Q: The target is the Cu/Ag efflux protein CusF from Roseiarcus: MRRLRPVAMAIVALGLATSLAGGQEATSGIFAGHGRVEAVAPGTGALTIVHDDIEGFMPAMEMMYKVKTPDLSRDLRPGDAIDFKIDASTYTVIQVTRVLGAK

The starting nanobody, numbered sequentially, is: QVQLVESGGGLAKPGGSLRLSCVATGTISDIFLMGWYRQAPGKDRELVAEIFGRDSINYADSVKGRFTISRDDAKNAVYLQMSDLKSEDTAVYYCNIGMQSLIGGILDIGDYWGQGTRVTVSS

Structure prediction before any mutation:
């Protein structure tokens, strides 16, 4: 049986809270990120994203994320620049927007 | 399917050194996180050190300059070199590894913990 990582994160998106507001358990909250699509998984639409720092959640890195519904990633292609929101407790993208004019 | 084998704990004197080791075995996929946590009696578990991805390293303030985290990708191992040990470093130390895999379009994200290795710094 797999154990989910307890992630102690203090950050609420855009409203900086001090680290003392951070959970001592799993990371909770919605975090905003920016990155570029590396891959979209067939079927589920899971996204591989090379993203910038997601303050309070993840540093800049390449990582795979679930999507809340496959519709969110249906029109995305490798190379697309995106803004997105992630539910940190489940590593799930809940909102994504393609950034126009990016290469 | 993944087991973490920790070693290197034990008794140390103040000012001494210990090196903790954690080796992941089993079906190893993409490791995005390697880290060490500790829990002293009567206290919450706290982060000691972590590596996200290849080289994004973070330390707790209480151990900066004294502890060094490192990894060996060929062995799927993470290490914690502890130097200038203090009585407040006495705790059970836990290895933590985050992995993800994509099989048949299904993303699985696994969070694995060792059983802990005790470090005692006698004052």
């Amino acid at each position: 049986m797999r154990r989910l990582r307890p992630v102690a994160m203090a950050i609420v998106a855009l409203g900086l809270a001090t680290s003392l507001a951070g959970g001592q358990e799993a990371t909770s909250g919605i975090f905003a990120g920016h990155g570029r699509v590396e891959a979209v998984a067939p079927g589920t639409g899971a996204l591989t994203i090379v993203h910038d720092d997601i303050e309070g959640f993840m540093p800049a890195m390449e990582m795979m994320y679930k999507v809340k519904t496959p519709d969110l990633s249906r029109d995305l292609r490798p190379g697309d620049a995106i803004d997105f929101k992630i539910d940190a407790s489940t590593y799930t993208v809940i909102q994504v927007t393609r950034v126009l004019g990016a290469k | 399917q993944v087991q973490l084998v920790e070693s290197g704990g034990g008794l140390a004197k103040p000012g001494g050194s210990l090196r903790l080791s954690c080796v992941a075995t089993g079906t190893i996929s993409d490791i995005f996180l390697m880290g060490w946590y500790r829990q002293a009696p009567g206290k919450d578990r706290e982060l000691v050190a972590e590596i996200f991805g290849r080289d994004s390293i973070n330390y707790a303030d209480s151990v900066k300059g004294r502890f060094t985290i490192s990894r060996d990708d060929a062995k799927n191992a993470v290490y914690l070199q502890m130097s200038d040990l203090k009585s407040e470093d006495t705790a059970v130390y836990y290895c933590n590894i985050g992995m993800q895999s994509l099989i048949g379009g299904i993303l699985d994200i696994g969070d694995y913990w060792g059983q802990g290795t005790r470090v005692t710094v006698s004052s």

A: The structures and binding effects here, however plausible, are only computed predictions.

Q: Does S56->A/S101->H/Y112->Q favour or disfavour binding?

A: It is predicted to disfavour binding strongly. In the parent, CDR2's S56 rests against target P59, while S101 and Y112 in CDR3 make no lasting contact. The variant has no reliable pose, so the cause is unclear.

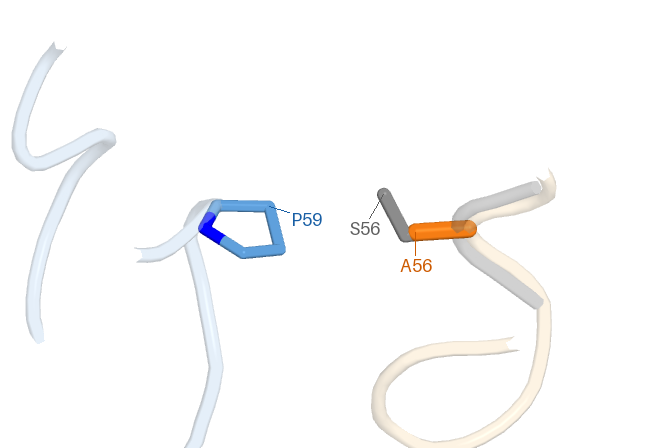
S56->A beside target P59, with the old side chain gray, the new one orange and target residues blue. Throughout, dashed lines are the polar contacts of just the one model drawn; the discussion ignores those that don't recur across predictions.

Q: Is S101->V/G110->Y tolerated without loss of affinity?

A: No, predicted affinity falls sharply, and no dependable pose emerges. Of these CDR3 residues, only G110 reaches the target, grazing R2. Bulkier side chains might disturb the loop's shape.

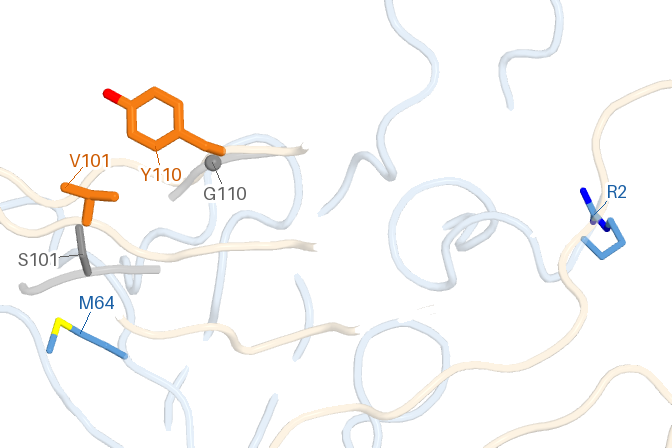
G110->Y and S101->V with target R2 and M64.

Q: Should G98->R/I103->V/D111->G be considered a downgrade from the parent?

A: No, it is a predicted upgrade and becomes the parent. The pose shifts, and R98 hydrogen-bonds to target Y91, where glycine had no steady partner. Position 111 gives up its packing on target R3, and 103 stays unengaged. Arginine's reach may help, but these CDR3 mutations share the credit.

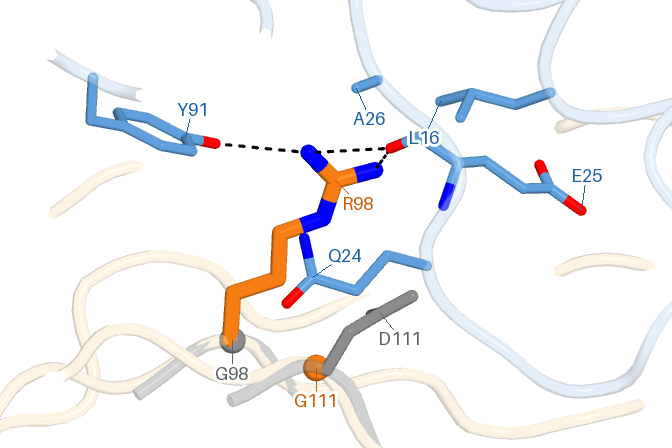
D111->G and G98->R with target Q24, E25, A26 and Y91.

Q: What does S56->R/G111->D do to binding?

A: It favours binding in the prediction, and is carried forward. R56 keeps serine's contact with target P59 and adds a salt bridge to target D53. As the pose adjusts, CDR1's F32 also meets target M58. The restored D111 has no stable contact, so charge pairing is the likelier explanation, though it is not isolated.

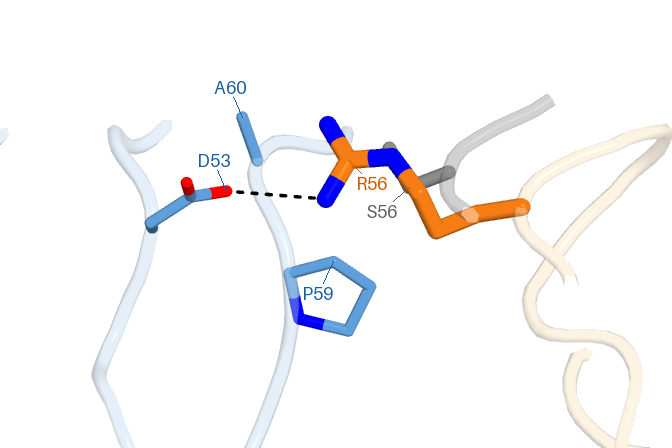
S56->R with target D53, P59 and A60.

Q: Is F52->A/D111->E tolerated?

A: No, predicted affinity is lost. In CDR2, F52 covers target M58 and P59, whereas alanine reaches only P59. E111 gains packing on target A26 and T27 and hydrogen bonds to T27 and Y91. However, in the shifted pose, binder R56 leaves target D53 and P59, and binder Q100 loses its hydrogen bond to the target's M64 backbone. The new contacts apparently cannot make up for these.

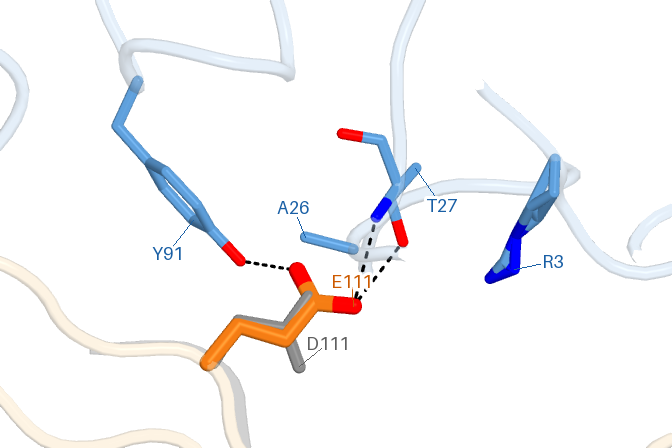
D111->E with target R3, A26, T27 and Y91.

Q: Is G105->D/I106->E/L107->K a downgrade?

A: Yes, a large predicted downgrade, with no trustworthy pose. In the parent's CDR3, the G105 backbone hydrogen-bonds to target T44, I106 brushes that residue, and L107 lies against target M64, Y65 and K66. Charges plausibly suit this largely nonpolar patch poorly, especially a lysine near K66.

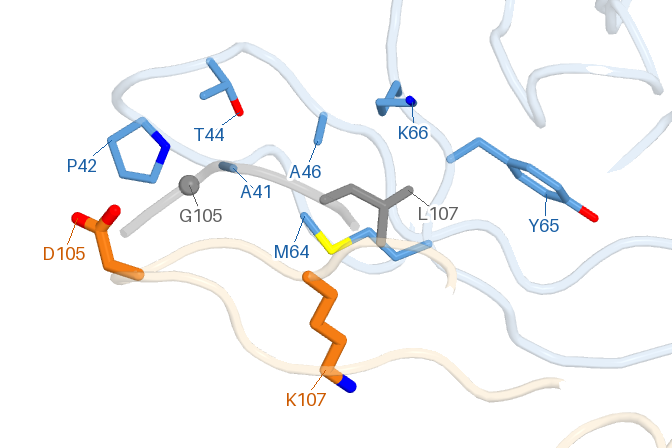
L107->K and G105->D with target T44, M64, Y65 and K66.

Q: Does D30->S favour or disfavour binding?

A: It strongly disfavours predicted binding. Neither side chain at this CDR1 position holds onto the target, so direct contacts don't explain it. The pose moves: binder F32 gains target M61, but binder R98 loses target Y91 and binder L102 loses target A41. Aspartate may support the loop's conformation.

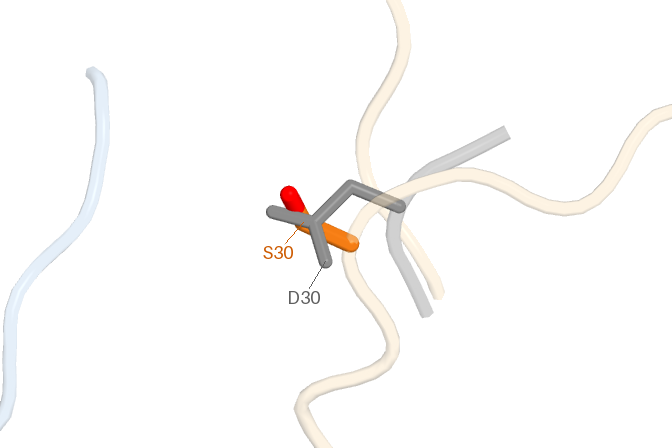
D30->S, with no target residue close enough to draw.

Q: Is F52->V tolerated without loss of affinity?

A: Yes, predicted affinity even improves, making this the parent. Valine sits against target M58 and P59 just as phenylalanine does, although binder Q100 slips off target M63. With no contact gained, the reason is uncertain. Perhaps a compact hydrophobic group fits more comfortably while still reaching M58, which alanine misses.

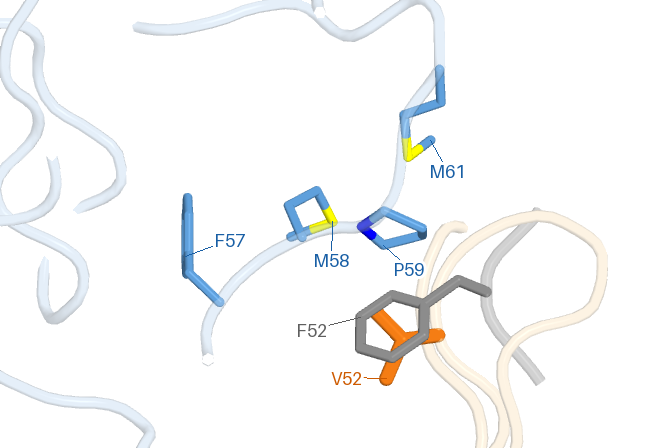
F52->V with target F57, M58, P59 and M61.

Q: Should F32->Y/L102->Q count as a downgrade?

A: Yes, a severe one in the prediction, leaving no credible pose. The parent's F32 nestles against target M58, M63 and Y91, and CDR3's L102 against target A41 and M64. Both mutations put polar groups into hydrophobic contacts, and either could be responsible.

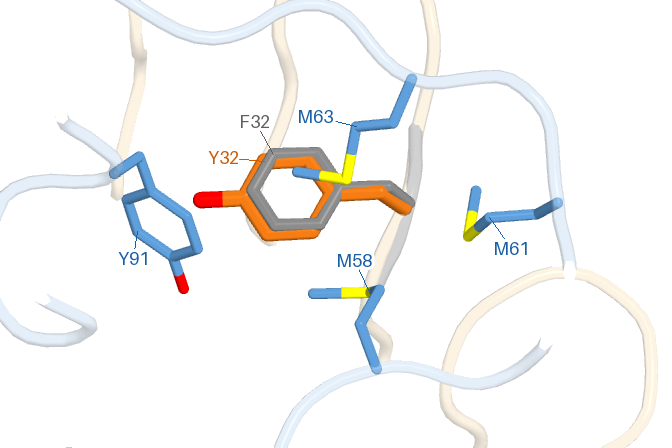
F32->Y with target M58, M61, M63 and Y91.

Q: How does R56->D/I106->L affect binding?

A: Predicted binding is far weaker. The nanobody adopts a different pose, with D56 against target T44 instead of D53 and P59, while L106 loses isoleucine's faint touch on T44. Repulsion between D56 and target D53 is a reasonable suspect, though the mutations are not separated.

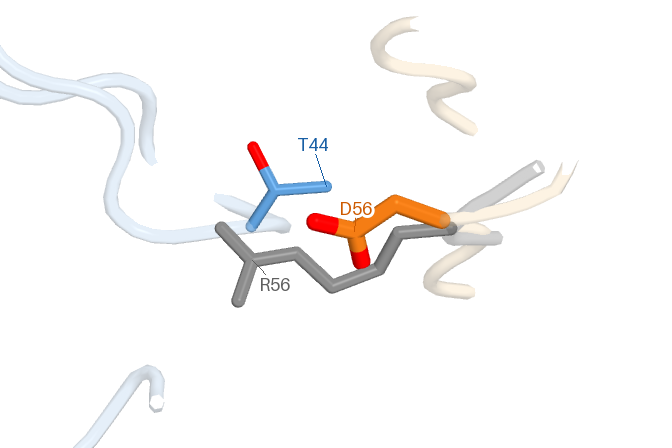
R56->D with target T44.

Q: Is V52->E tolerated?

A: No, computed affinity drops steeply, and the binder has no reliable placement. Valine's partners, target M58 and P59, offer nothing to offset a charge, so covering a carboxylate there is probably costly.

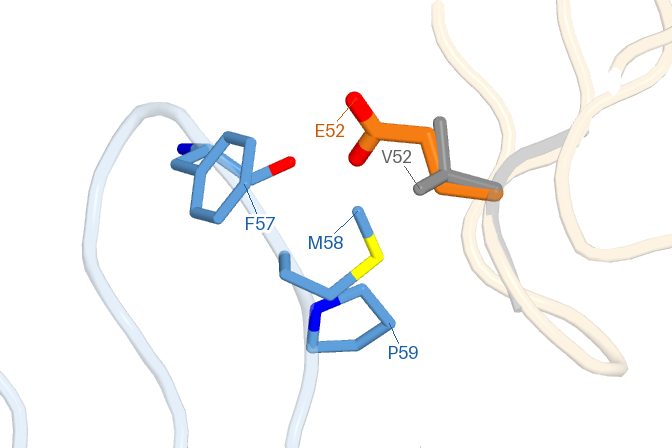
V52->E with target F57, M58 and P59.

Q: Is G105->R a downgrade from the parent?

A: Yes, a predicted downgrade. Arginine keeps the backbone hydrogen bond to target T44 and adds packing on target P42, but the pose shifts and binder L102 leaves target A41. Glycine's small size or flexibility may let this part of CDR3 seat better.

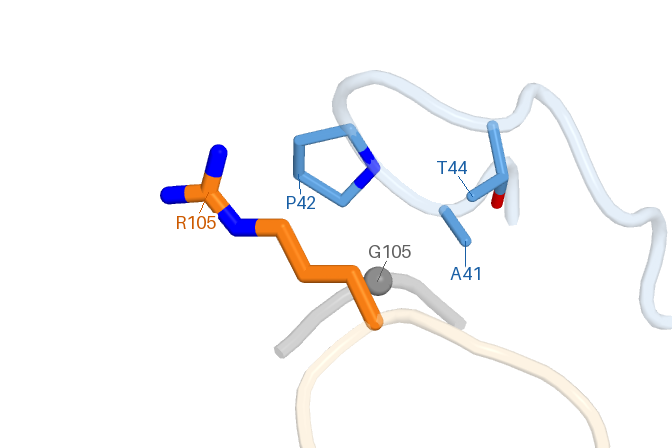
G105->R with target A41, P42 and T44.

Q: Does R98->K favour or disfavour binding?

A: Neither: predicted binding is about the same, and the parent keeps arginine. Lysine only skims target Y91 in a shifted pose, without the hydrogen bond. That bond therefore seems dispensable, at least when a long, positive side chain remains.

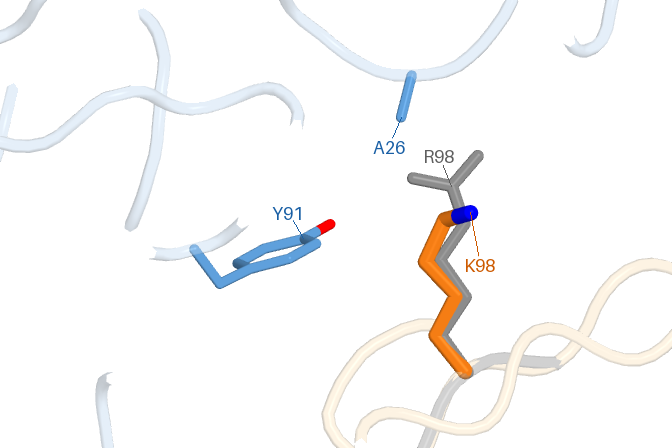
R98->K with target A26 and Y91.

Q: Is L102->F tolerated without loss of affinity?

A: No, modelled affinity declines. Phenylalanine contacts target A41 and M64 as leucine does, so the partners alone don't explain it. The pose moves, suggesting that the rigid ring fits this spot less well.

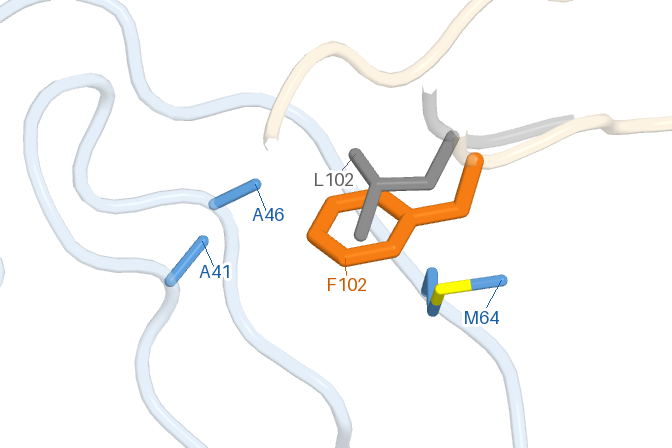
L102->F with target A41, A46 and M64.

Q: Should V52->Y/R56->Y/I106->A be considered a downgrade?

A: Yes, it is predicted to bind less well. Y52 retains target M58 and P59, and A106 still grazes target T44. Y56 keeps target P59 but cannot form the salt bridge to D53. With the pose shifted, binder Q100 regains target M63 while binder L102 loses target A41. The missing charge and added bulk may both contribute.

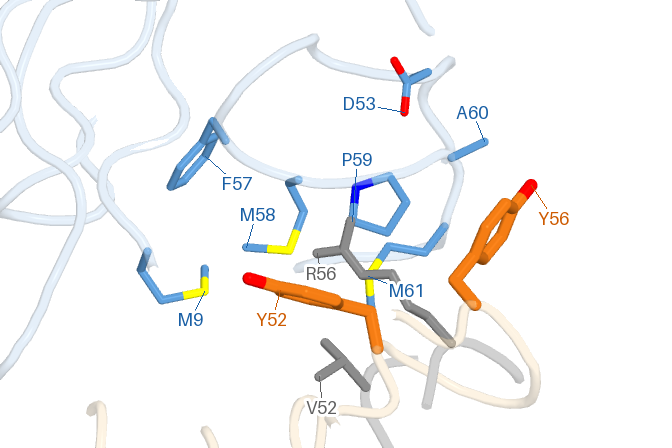
V52->Y and R56->Y with target D53, M58 and P59.

Q: Does R56->I/R98->V/I109->N favour or disfavour binding?

A: It is predicted to disfavour binding heavily, and no convincing pose remains. The mutations remove the groups behind R56's salt bridge to target D53 and R98's hydrogen bond to target Y91. They also make CDR3's I109, which leans on Y91, polar. Their individual costs are unknown.

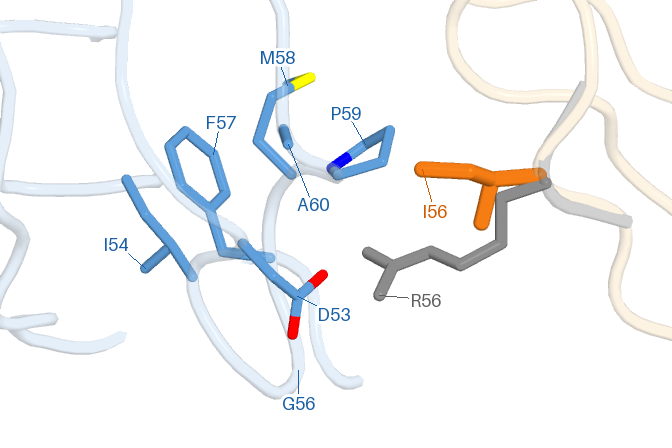
R56->I with target D53, F57, M58 and P59.

Q: Which design comes out best overall?

A: The parent carrying F52->V/S56->R/G98->R/I103->V, with D111 restored. It is predicted to bind far better than the start, and its modelled interface is confident.

Its sequence is: QVQLVESGGGLAKPGGSLRLSCVATGTISDIFLMGWYRQAPGKDRELVAEIVGRDRINYADSVKGRFTISRDDAKNAVYLQMSDLKSEDTAVYYCNIRMQSLVGGILDIGDYWGQGTRVTVSS

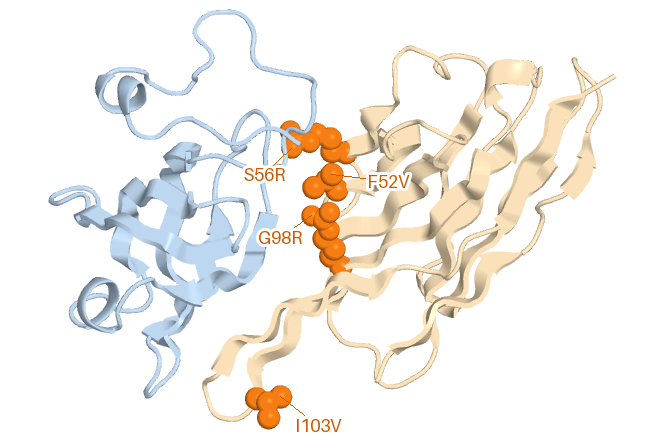
The final complex, with the target pale blue, the binder pale orange and side chains that differ from the start as orange spheres.

Q: What does this target want from a binder?

A: The predictions favour hydrophobic side chains on its methionine-rich surface: F32 against target M58, M63 and Y91, a compact V52 against M58 and P59, L102 against A41 and M64, L107 against M64, Y65 and K66, and I109 against Y91. The evidence is clearest at 52 and 102, where aromatic rings do worse in single mutations.

Around that surface, they favour arginine at binder position 56 to pair with target D53, and arginine or lysine at 98 near target Y91. The best design also has Q100 hydrogen-bonded to the target's M64 backbone, and the G105 backbone bonded to target T44.

They argue against glutamate at 52, arginine at 105 and serine in place of D30, even though D30 makes no steady contact. Less certainly, since these come in combination, they discourage a negative charge at 56, charges across 105 to 107, and polar replacements at 32, 102 and 109.